# A nanobody interface with the flagellar assembly protein FliT

## The starting design on the target helices

The starting design is a 123-residue nanobody modelled against a largely helical surface of FliT, a flagellar assembly protein from Bacillota.

Target sequence: MNRLISLYNITEELYDLLQQETDSKEREALIAKVNNLMEERGEQMDLLSPPYSEAEKATAQEVIRLNQLIEQCMLSLFDALKLEMKQMKKQKQSNRKYANPYETIQARDGMFLDRKK

Starting nanobody: DVQLVESGGGLVQPGGSLRLSCAASGFTSSIKVMSWFRQAPGKEREFIGAIYVIFGLTYYADSEKGRFTISRDNSKNTLYLQMNSLRPEDTAVYYCAASQNFRGRPPEFGFYWGQGTLVTVSS

In silico complex, binder last:
Amino acid sequence: MNRLISLYNITEELYDLLQQETDSKEREALIAKVNNLMEERGEQMDLLSPPYSEAEKATAQEVIRLNQLIEQCMLSLFDALKLEMKQMKKQKQSNRKYANPYETIQARDGMFLDRKK
Amino acid sequence: DVQLVESGGGLVQPGGSLRLSCAASGFTSSIKVMSWFRQAPGKEREFIGAIYVIFGLTYYADSEKGRFTISRDNSKNTLYLQMNSLRPEDTAVYYCAASQNFRGRPPEFGFYWGQGTLVTVSS
């Protein structure tokens, strides 16, 4: 039994999601999906404990490798969001603004950006 | 909160070795990744590598050529950086970092830095 298969599957799904081309009007939905998968990943990690089998260690190495690629994708997404926020500053929302979505990250590995409470 | 305290920096001759330590305290059960960074004078902070705490597995920057080894004491939340074959170019402030998320690099909220420890490699 390899206890890390669910973690691997969630990680692969997260990577595949971040490969999708999105424009600004799809971006909010993308961020929500990313946050959901990251939370699910954190929950799966909380279920794991040593010792790990050799098969499980090999799976963990693949998860770590995919996570490096995911982090590159997230940096690119973050840069795109910064540009959008800069453009929104020029148009200024008068009496209402969203909280900065980058101010709060959950302690668990499940939140990239949090727009909802 | 998580607090990180680095130690072990100092003056060392080229070709020498040095071992840095980073002791974590506070909400250490929430730590998922611990990392080493360095910042040489006039340069940007550079990632060296990380250990994924739950698995005990390490990841090194592509630029790392195997002179540095990251390890962790399983029982003490203490991260180590063993540096061998040191060169003047390794002179930098070395920073320990910890993340409560699976990411080992900024930008990320829930990411904590130590104060740094200076390593000087000079004749």

Numbering runs sequentially along each chain and follows no antibody scheme. Structures and outcomes alike are computed, not measured: each edit's effect is inferred from a predicted interface.

In CDR1, Lys32 forms a salt bridge with target Asp46. CDR2 places Ile54 against target Met45 and Phe55 among target Leu4, Leu7, Leu48, Tyr52 and Ala60, while binder Tyr52, Leu57 and Tyr59 gather around target Ile64. In CDR3, Phe102 rests against target Arg41, Met45, Val63 and Asn67, and the loop continues past target Gln68, Glu71 and Phe78. Each mutant is made from the running best, initially this design.

## CDR2 and the CDR3 loop

The F55Y/N101G mutant, edited in CDR2 and CDR3, is predicted to have reduced affinity. It adds a hydroxyl to a ring in largely nonpolar surroundings and removes the side chain that meets target Asp109. Either could be costly, but the mutant cannot be placed reliably, so its contacts offer no explanation.

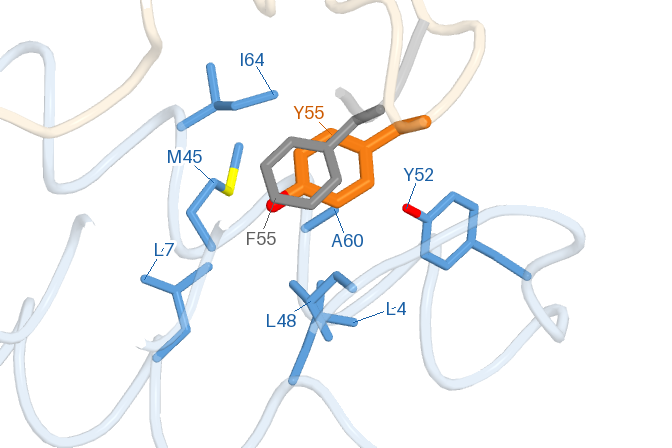
F55Y near target Leu4, Leu7, Leu48 and Tyr52, with the old side chain gray, the new one orange and target residues blue. Dashes in these pictures mark polar contacts in a single prediction; the text goes by what most predictions agree on, which may be fewer bonds.

The predicted binding outcome for P107S with F109K, both in CDR3, is a loss. Pro107 lies against target Phe78, whereas Phe109 has no consistent partner. Serine may loosen the loop and lysine adds a charge, but the mutant's position is too uncertain to test either idea.

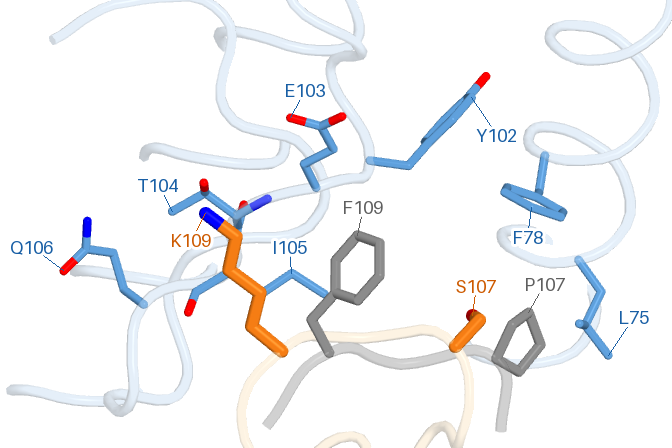
F109K and P107S near target Leu75 and Phe78, with the mutant laid onto the earlier design's pose.

Introduced into CDR3, F102L and R105S leave predicted affinity about the same. Leu102 keeps target Met45 and the backbone hydrogen bond to Asn67, but gives up the ring's other packing. Ser105 loses arginine's hydrogen bond to target Gln68. The binder shifts, and the contacts do not explain why these losses are tolerated. The starting design remains the running best.

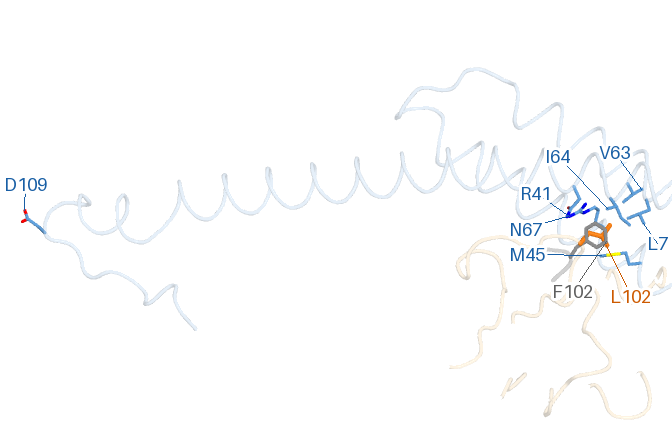
F102L among target Arg41, Met45, Val63 and Asn67.

## CDR3 against target Met38, Glu71 and Met74

For the modelled complex, R103F is an affinity-enhancing edit, and it is carried forward. Arg103 leans on target Glu71; in an adjusted pose, the phenyl ring keeps that contact and adds Met38, Asn67, Ile70 and Met74. Binder Tyr52 also gains a hydrogen bond to target Asn67. Despite the nearby glutamate, this methionine-lined patch appears to suit a broad hydrophobic group better than a positive charge.

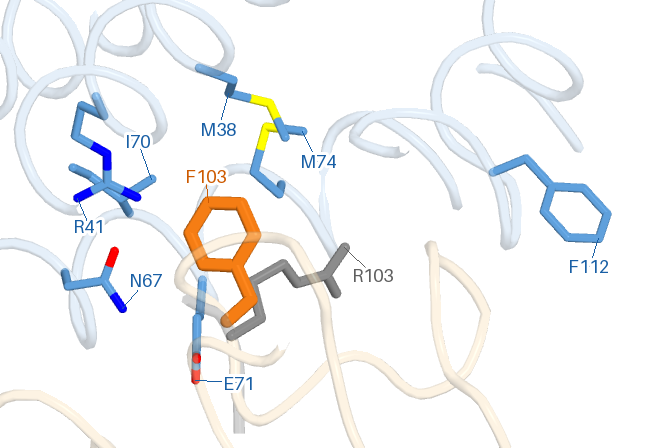
R103F among target Met38, Asn67, Ile70, Glu71 and Met74.

With the running best as the point of comparison, the computed binding outcome for P106T with E108Y is a large gain. Pro106 only grazes target Leu75, whereas Thr106 hydrogen-bonds to Glu71 through both backbone and side chain and nestles against Leu75 and Phe78. Threonine offers an amide hydrogen and a hydroxyl, both absent from proline. Tyr108 trades glutamate's salt bridge with target Lys82 for a hydrogen bond to Asn35 and contact with Met38 and Met74. The binder also moves, and neither edit can take sole credit. Both join R103F in the running best.

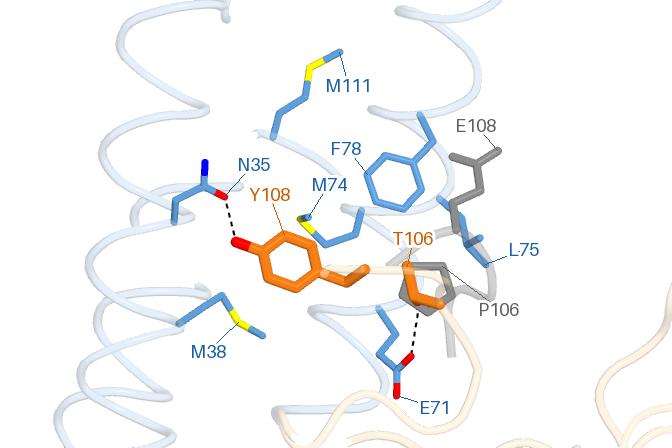
E108Y and P106T near target Asn35, Met38, Glu71 and Phe78, with the old binder laid onto the new pose.

Together, R105T, T106L and F109I compromise predicted affinity. Thr105 hydrogen-bonds to target Glu71 but loses Gln68. Leu106 reaches target Met74 yet cannot supply threonine's side-chain bond to Glu71. Ile109 meets target Leu113, and binder Tyr108 leaves Met74. The added nonpolar contacts may not repay the lost polar ones.

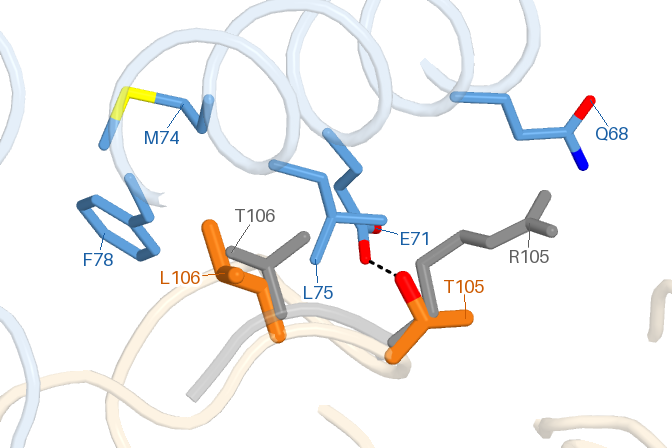
T106L and R105T beside target Gln68, Glu71, Met74 and Leu75.

## Binder positions 54, 55 and 108

The I54G/Y108G mutant is predicted to have greatly reduced affinity. In CDR2, Gly54 loses isoleucine's packing against target Met45 and Leu48, along with the backbone hydrogen bond to target Tyr52. In CDR3, Gly108 abandons target Asn35, Met38 and Met74. Glycine strips surface from both loops and probably makes them more mobile, consistent with the altered pose.

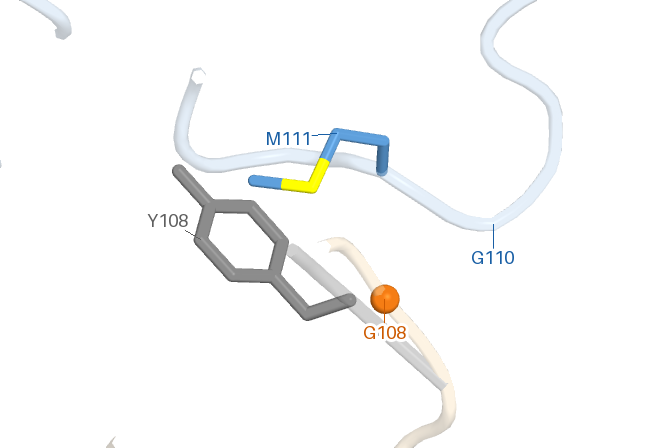
Y108G near target Gly110 and Met111, with the old binder laid onto the new pose.

For the CDR2 pair I54R and F55I, the expected binding outcome is a large loss. Arg54 retains target Met45 and adds hydrogen bonds to the backbone of Asp46 and Leu48. Ile55, however, reaches only target Met45 and Ala60, leaving the leucine cluster that the ring occupies. The new polar bonds plausibly fail to offset that lost hydrophobic burial.

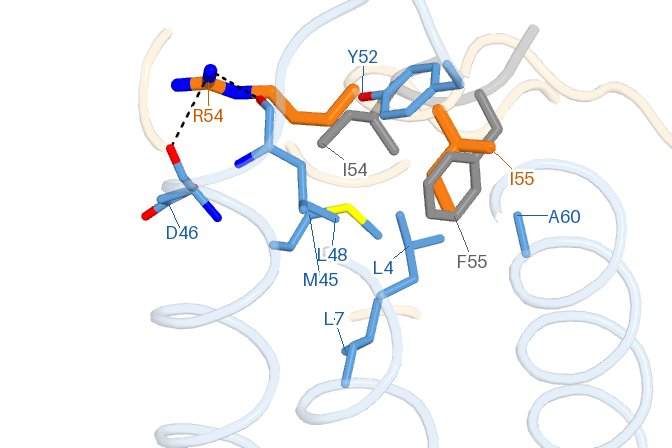
I54R and F55I near target Leu4, Leu7, Met45, Asp46 and Leu48.

Introduced into CDR3, Y108N and F109I give a lower computed affinity. Neither new side chain holds a lasting target contact, and binder Thr106 fits less closely against target Glu71. Since Phe109 is only marginally engaged beforehand, losing tyrosine's reach to target Asn35, Met38 and Met74 is the likelier cause, though the edits are not separated.

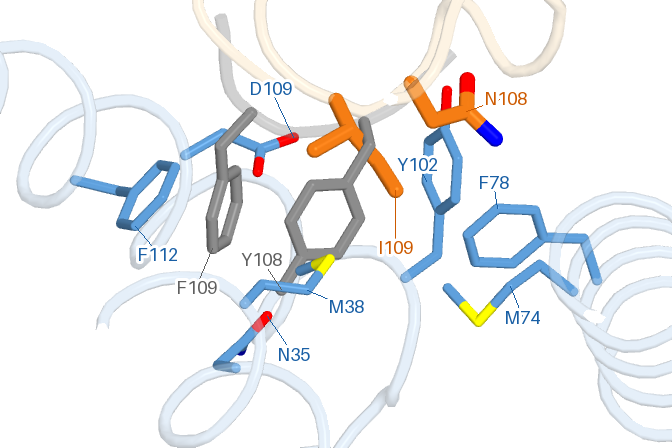
Y108N and F109I near target Asn35, Met38, Met74 and Phe112.

## CDR3 beside target Gln68 and Arg41

On its own, R105S is predicted to be an affinity-reducing edit. Serine preserves hydrogen bonding to target Gln68 and Glu71, and even adds a side-chain bond to the latter, but lacks arginine's packing against it. As the binder shifts, Asn101 leaves target Met38 and Tyr108 leaves target Met74, so part of the cost may be indirect.

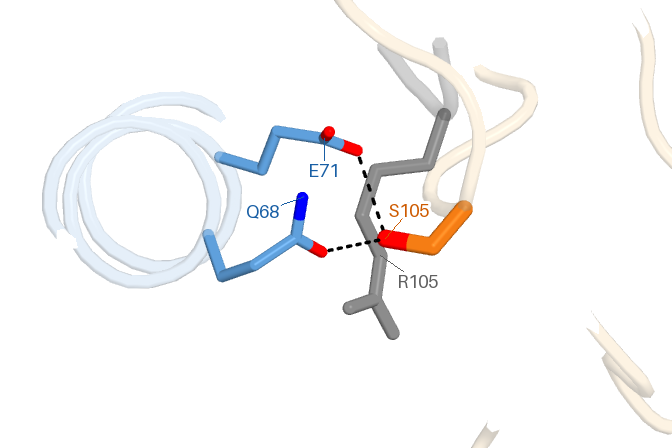
R105S beside target Gln68 and Glu71.

The modelled binding outcome for F102E is a loss. Glutamate gains a salt bridge with target Arg41 and a hydrogen bond to the Gly42 backbone, but surrenders the ring's packing with Val63, Ile64 and Asn67. Binder Gly104 also loses its backbone bond to target Glu71. The site seems to prefer a nonpolar occupant even with a complementary charge within reach.

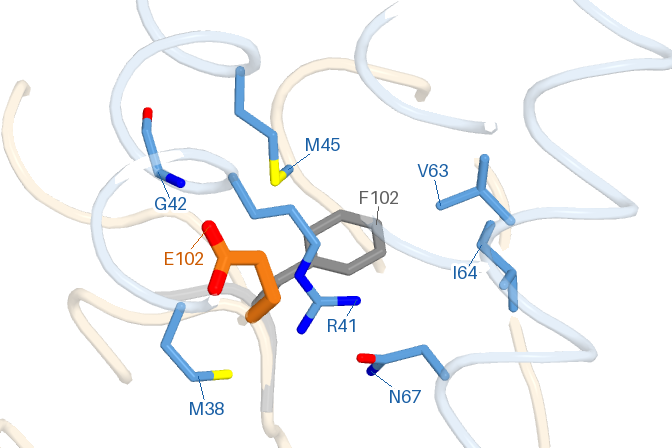
F102E among target Arg41, Gly42, Met45, Val63 and Ile64.

## The aromatic side chains of CDR2 and CDR3

In combination, F103K, Y108W and F109S severely compromise predicted affinity. Lys103 merely brushes target Met38, vacating the patch that phenylalanine covers. Trp108 meets target Met74 and Ile105 without tyrosine's bond to Asn35, and Ser109 stays peripheral. The result echoes the poorer showing of arginine at binder position 103, although all three edits may contribute.

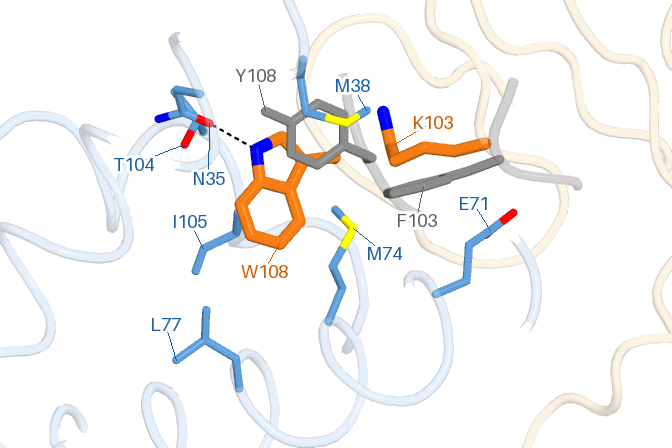
Y108W and F103K near target Asn35, Met38, Met74 and Ile105.

The N101G/F103L/Y108I mutant has reduced affinity in the model. Gly101 largely lets go of target Met38. Leu103 keeps target Met38 and Glu71 but misses Asn67, Ile70 and Met74, while Ile108 contacts Met74 and Phe78 with no bond to Asn35. Hydrophobic character alone appears insufficient, perhaps because these branched chains span less surface than the rings.

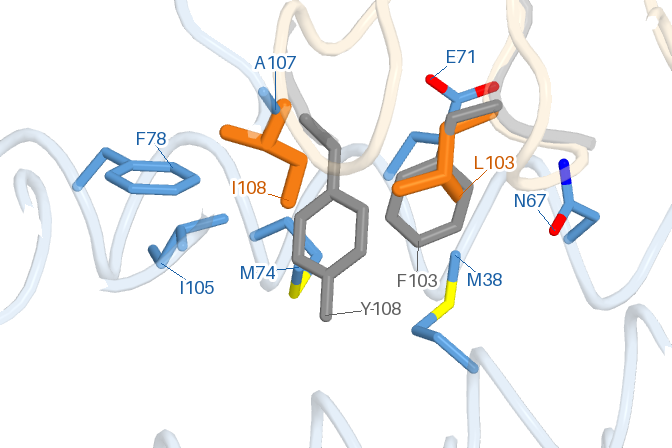
F103L and Y108I near target Met38, Glu71, Met74 and Phe78.

Against the running best, the predicted binding outcome for F55V with Y108A is a large loss. Val55 still meets target Tyr52 and Ala60 but falls short of Leu4, Leu7 and Leu48. Ala108 exchanges tyrosine's partners for target Phe78. The binder resettles and picks up contacts elsewhere, apparently too little to compensate for shrinking both side chains.

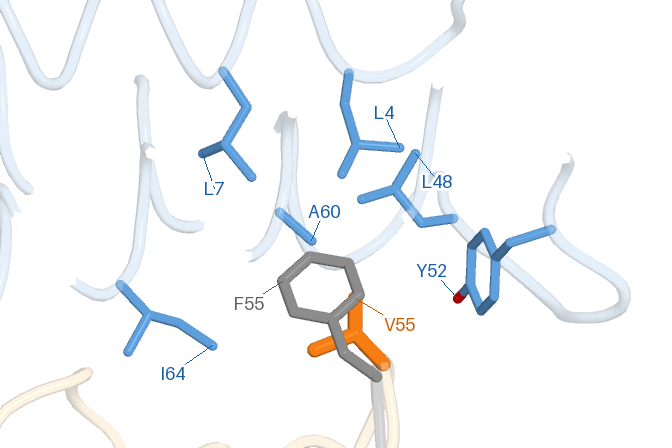
F55V among target Leu4, Leu7, Leu48, Tyr52 and Ala60.

## The centre and flanks of CDR3

Introduced together, F102L, R105S and F111D improve predicted affinity, and this mutant becomes the running best. Leu102 retains target Arg41, Met45 and Asn67 but releases Val63 and Ile64. Ser105 keeps the hydrogen bonds to target Gln68 and Glu71. Binder position 111 has no stable target contact before or after, yet the pose changes and binder Phe109 settles against target Glu71 and Phe78. Because R105S alone is unfavorable, the benefit presumably depends on the other edits or their combination, perhaps through a rearranged loop.

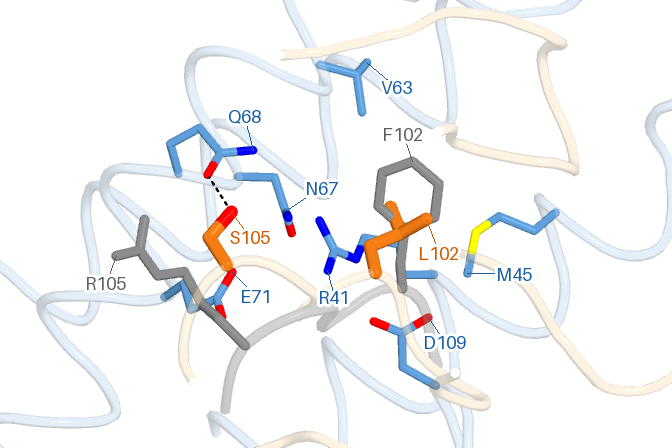
F102L and R105S near target Arg41, Met45, Asn67, Gln68 and Glu71.

In this background, N101R is computed to be an affinity-reducing edit. Asn101 now sits against Asp109 and Phe112 in a target loop, whereas arginine only skims Phe112 and forms no salt bridge with Asp109. The longer side chain seems unable to use the space that asparagine fits.

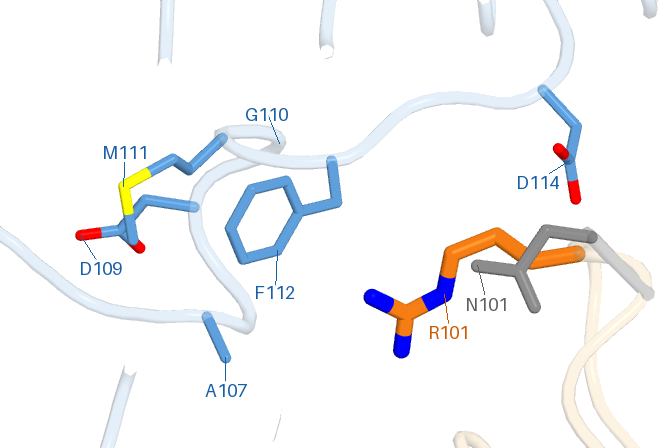
N101R beside target Asp109, Met111 and Phe112.

The predicted binding outcome for Q100R with L102F is a wash, and the running best stands. Gln100 only fringes the target, and arginine finds no regular partner. Phe102 makes the same contacts as leucine, with target Arg41, Met45 and Asn67, suggesting that either hydrophobic residue serves here.

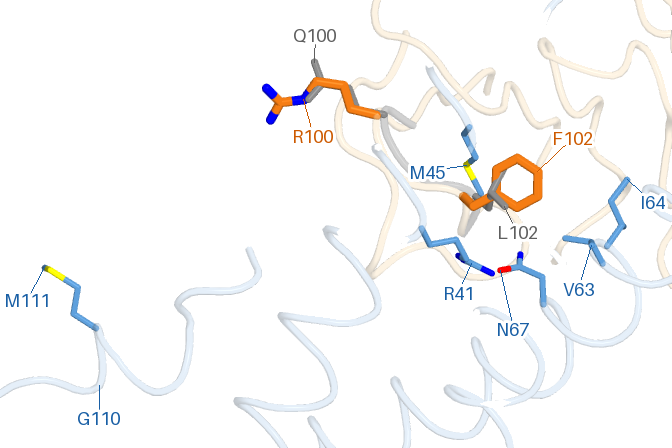
L102F and Q100R near target Arg41, Met45, Asn67 and Met111.

Placed in the binder, S105D weakens predicted affinity. Aspartate keeps the backbone hydrogen bond to target Glu71 but loses serine's bond to Gln68. Its carboxylate also lies close to that of Glu71, so charge repulsion probably adds to the cost.

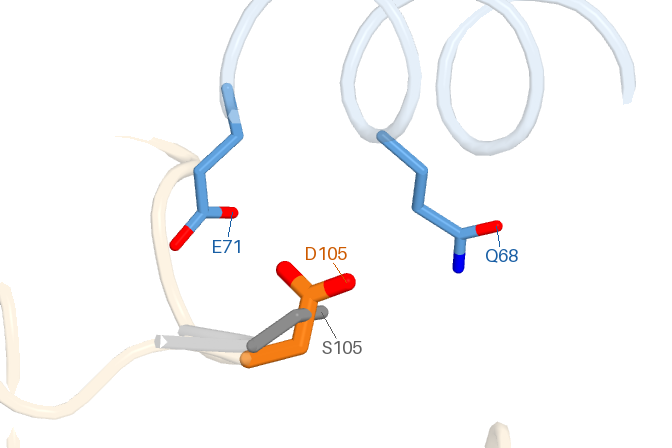
S105D beside target Gln68 and Glu71.

## The interface as a whole

The best design of the series carries F102L, R103F, R105S, P106T, E108Y and F111D. Its predicted binding is far better than that of the starting design, and its interface is modelled with confidence.

Final nanobody: DVQLVESGGGLVQPGGSLRLSCAASGFTSSIKVMSWFRQAPGKEREFIGAIYVIFGLTYYADSEKGRFTISRDNSKNTLYLQMNSLRPEDTAVYYCAASQNLFGSTPYFGDYWGQGTLVTVSS

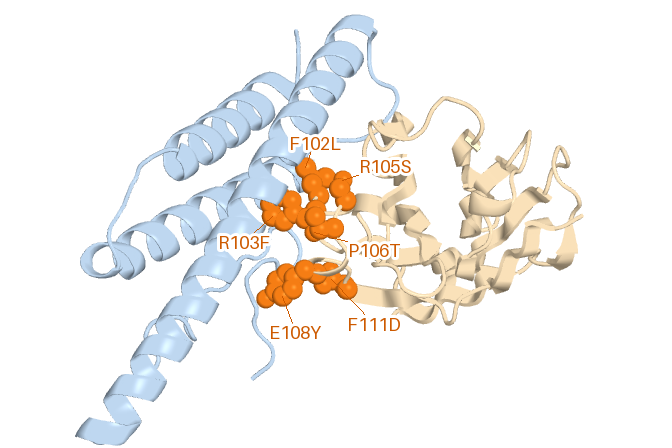
The whole final complex, with the target pale blue, the binder pale orange and side chains that differ from the start as orange spheres.

The predictions favor a binder that covers FliT's hydrophobic patches with aromatic rings. Phe55 occupies the site around target Leu4, Leu7 and Ala60, with Ile54 alongside on target Met45. Phe103, whose benefit is isolated by a single edit, spans target Met38, Ile70 and Met74. Tyr108 and Phe109 finish against target Leu75 and Phe78, although support for them, as for positions 54 and 55, comes from combined edits. Binder position 102 accepts leucine or phenylalanine.

Between these patches, the predictions favor hydrogen bonds from binder Gly104, Ser105 and Thr106 to target Gln68 and Glu71, and a compact asparagine at position 101. Arginine also serves at 105, where serine is retained only in company with other edits. They disfavor acidic residues at binder positions 102 and 105, basic ones at 101 and 103, and combinations that shrink the rings at 55, 103 or 108.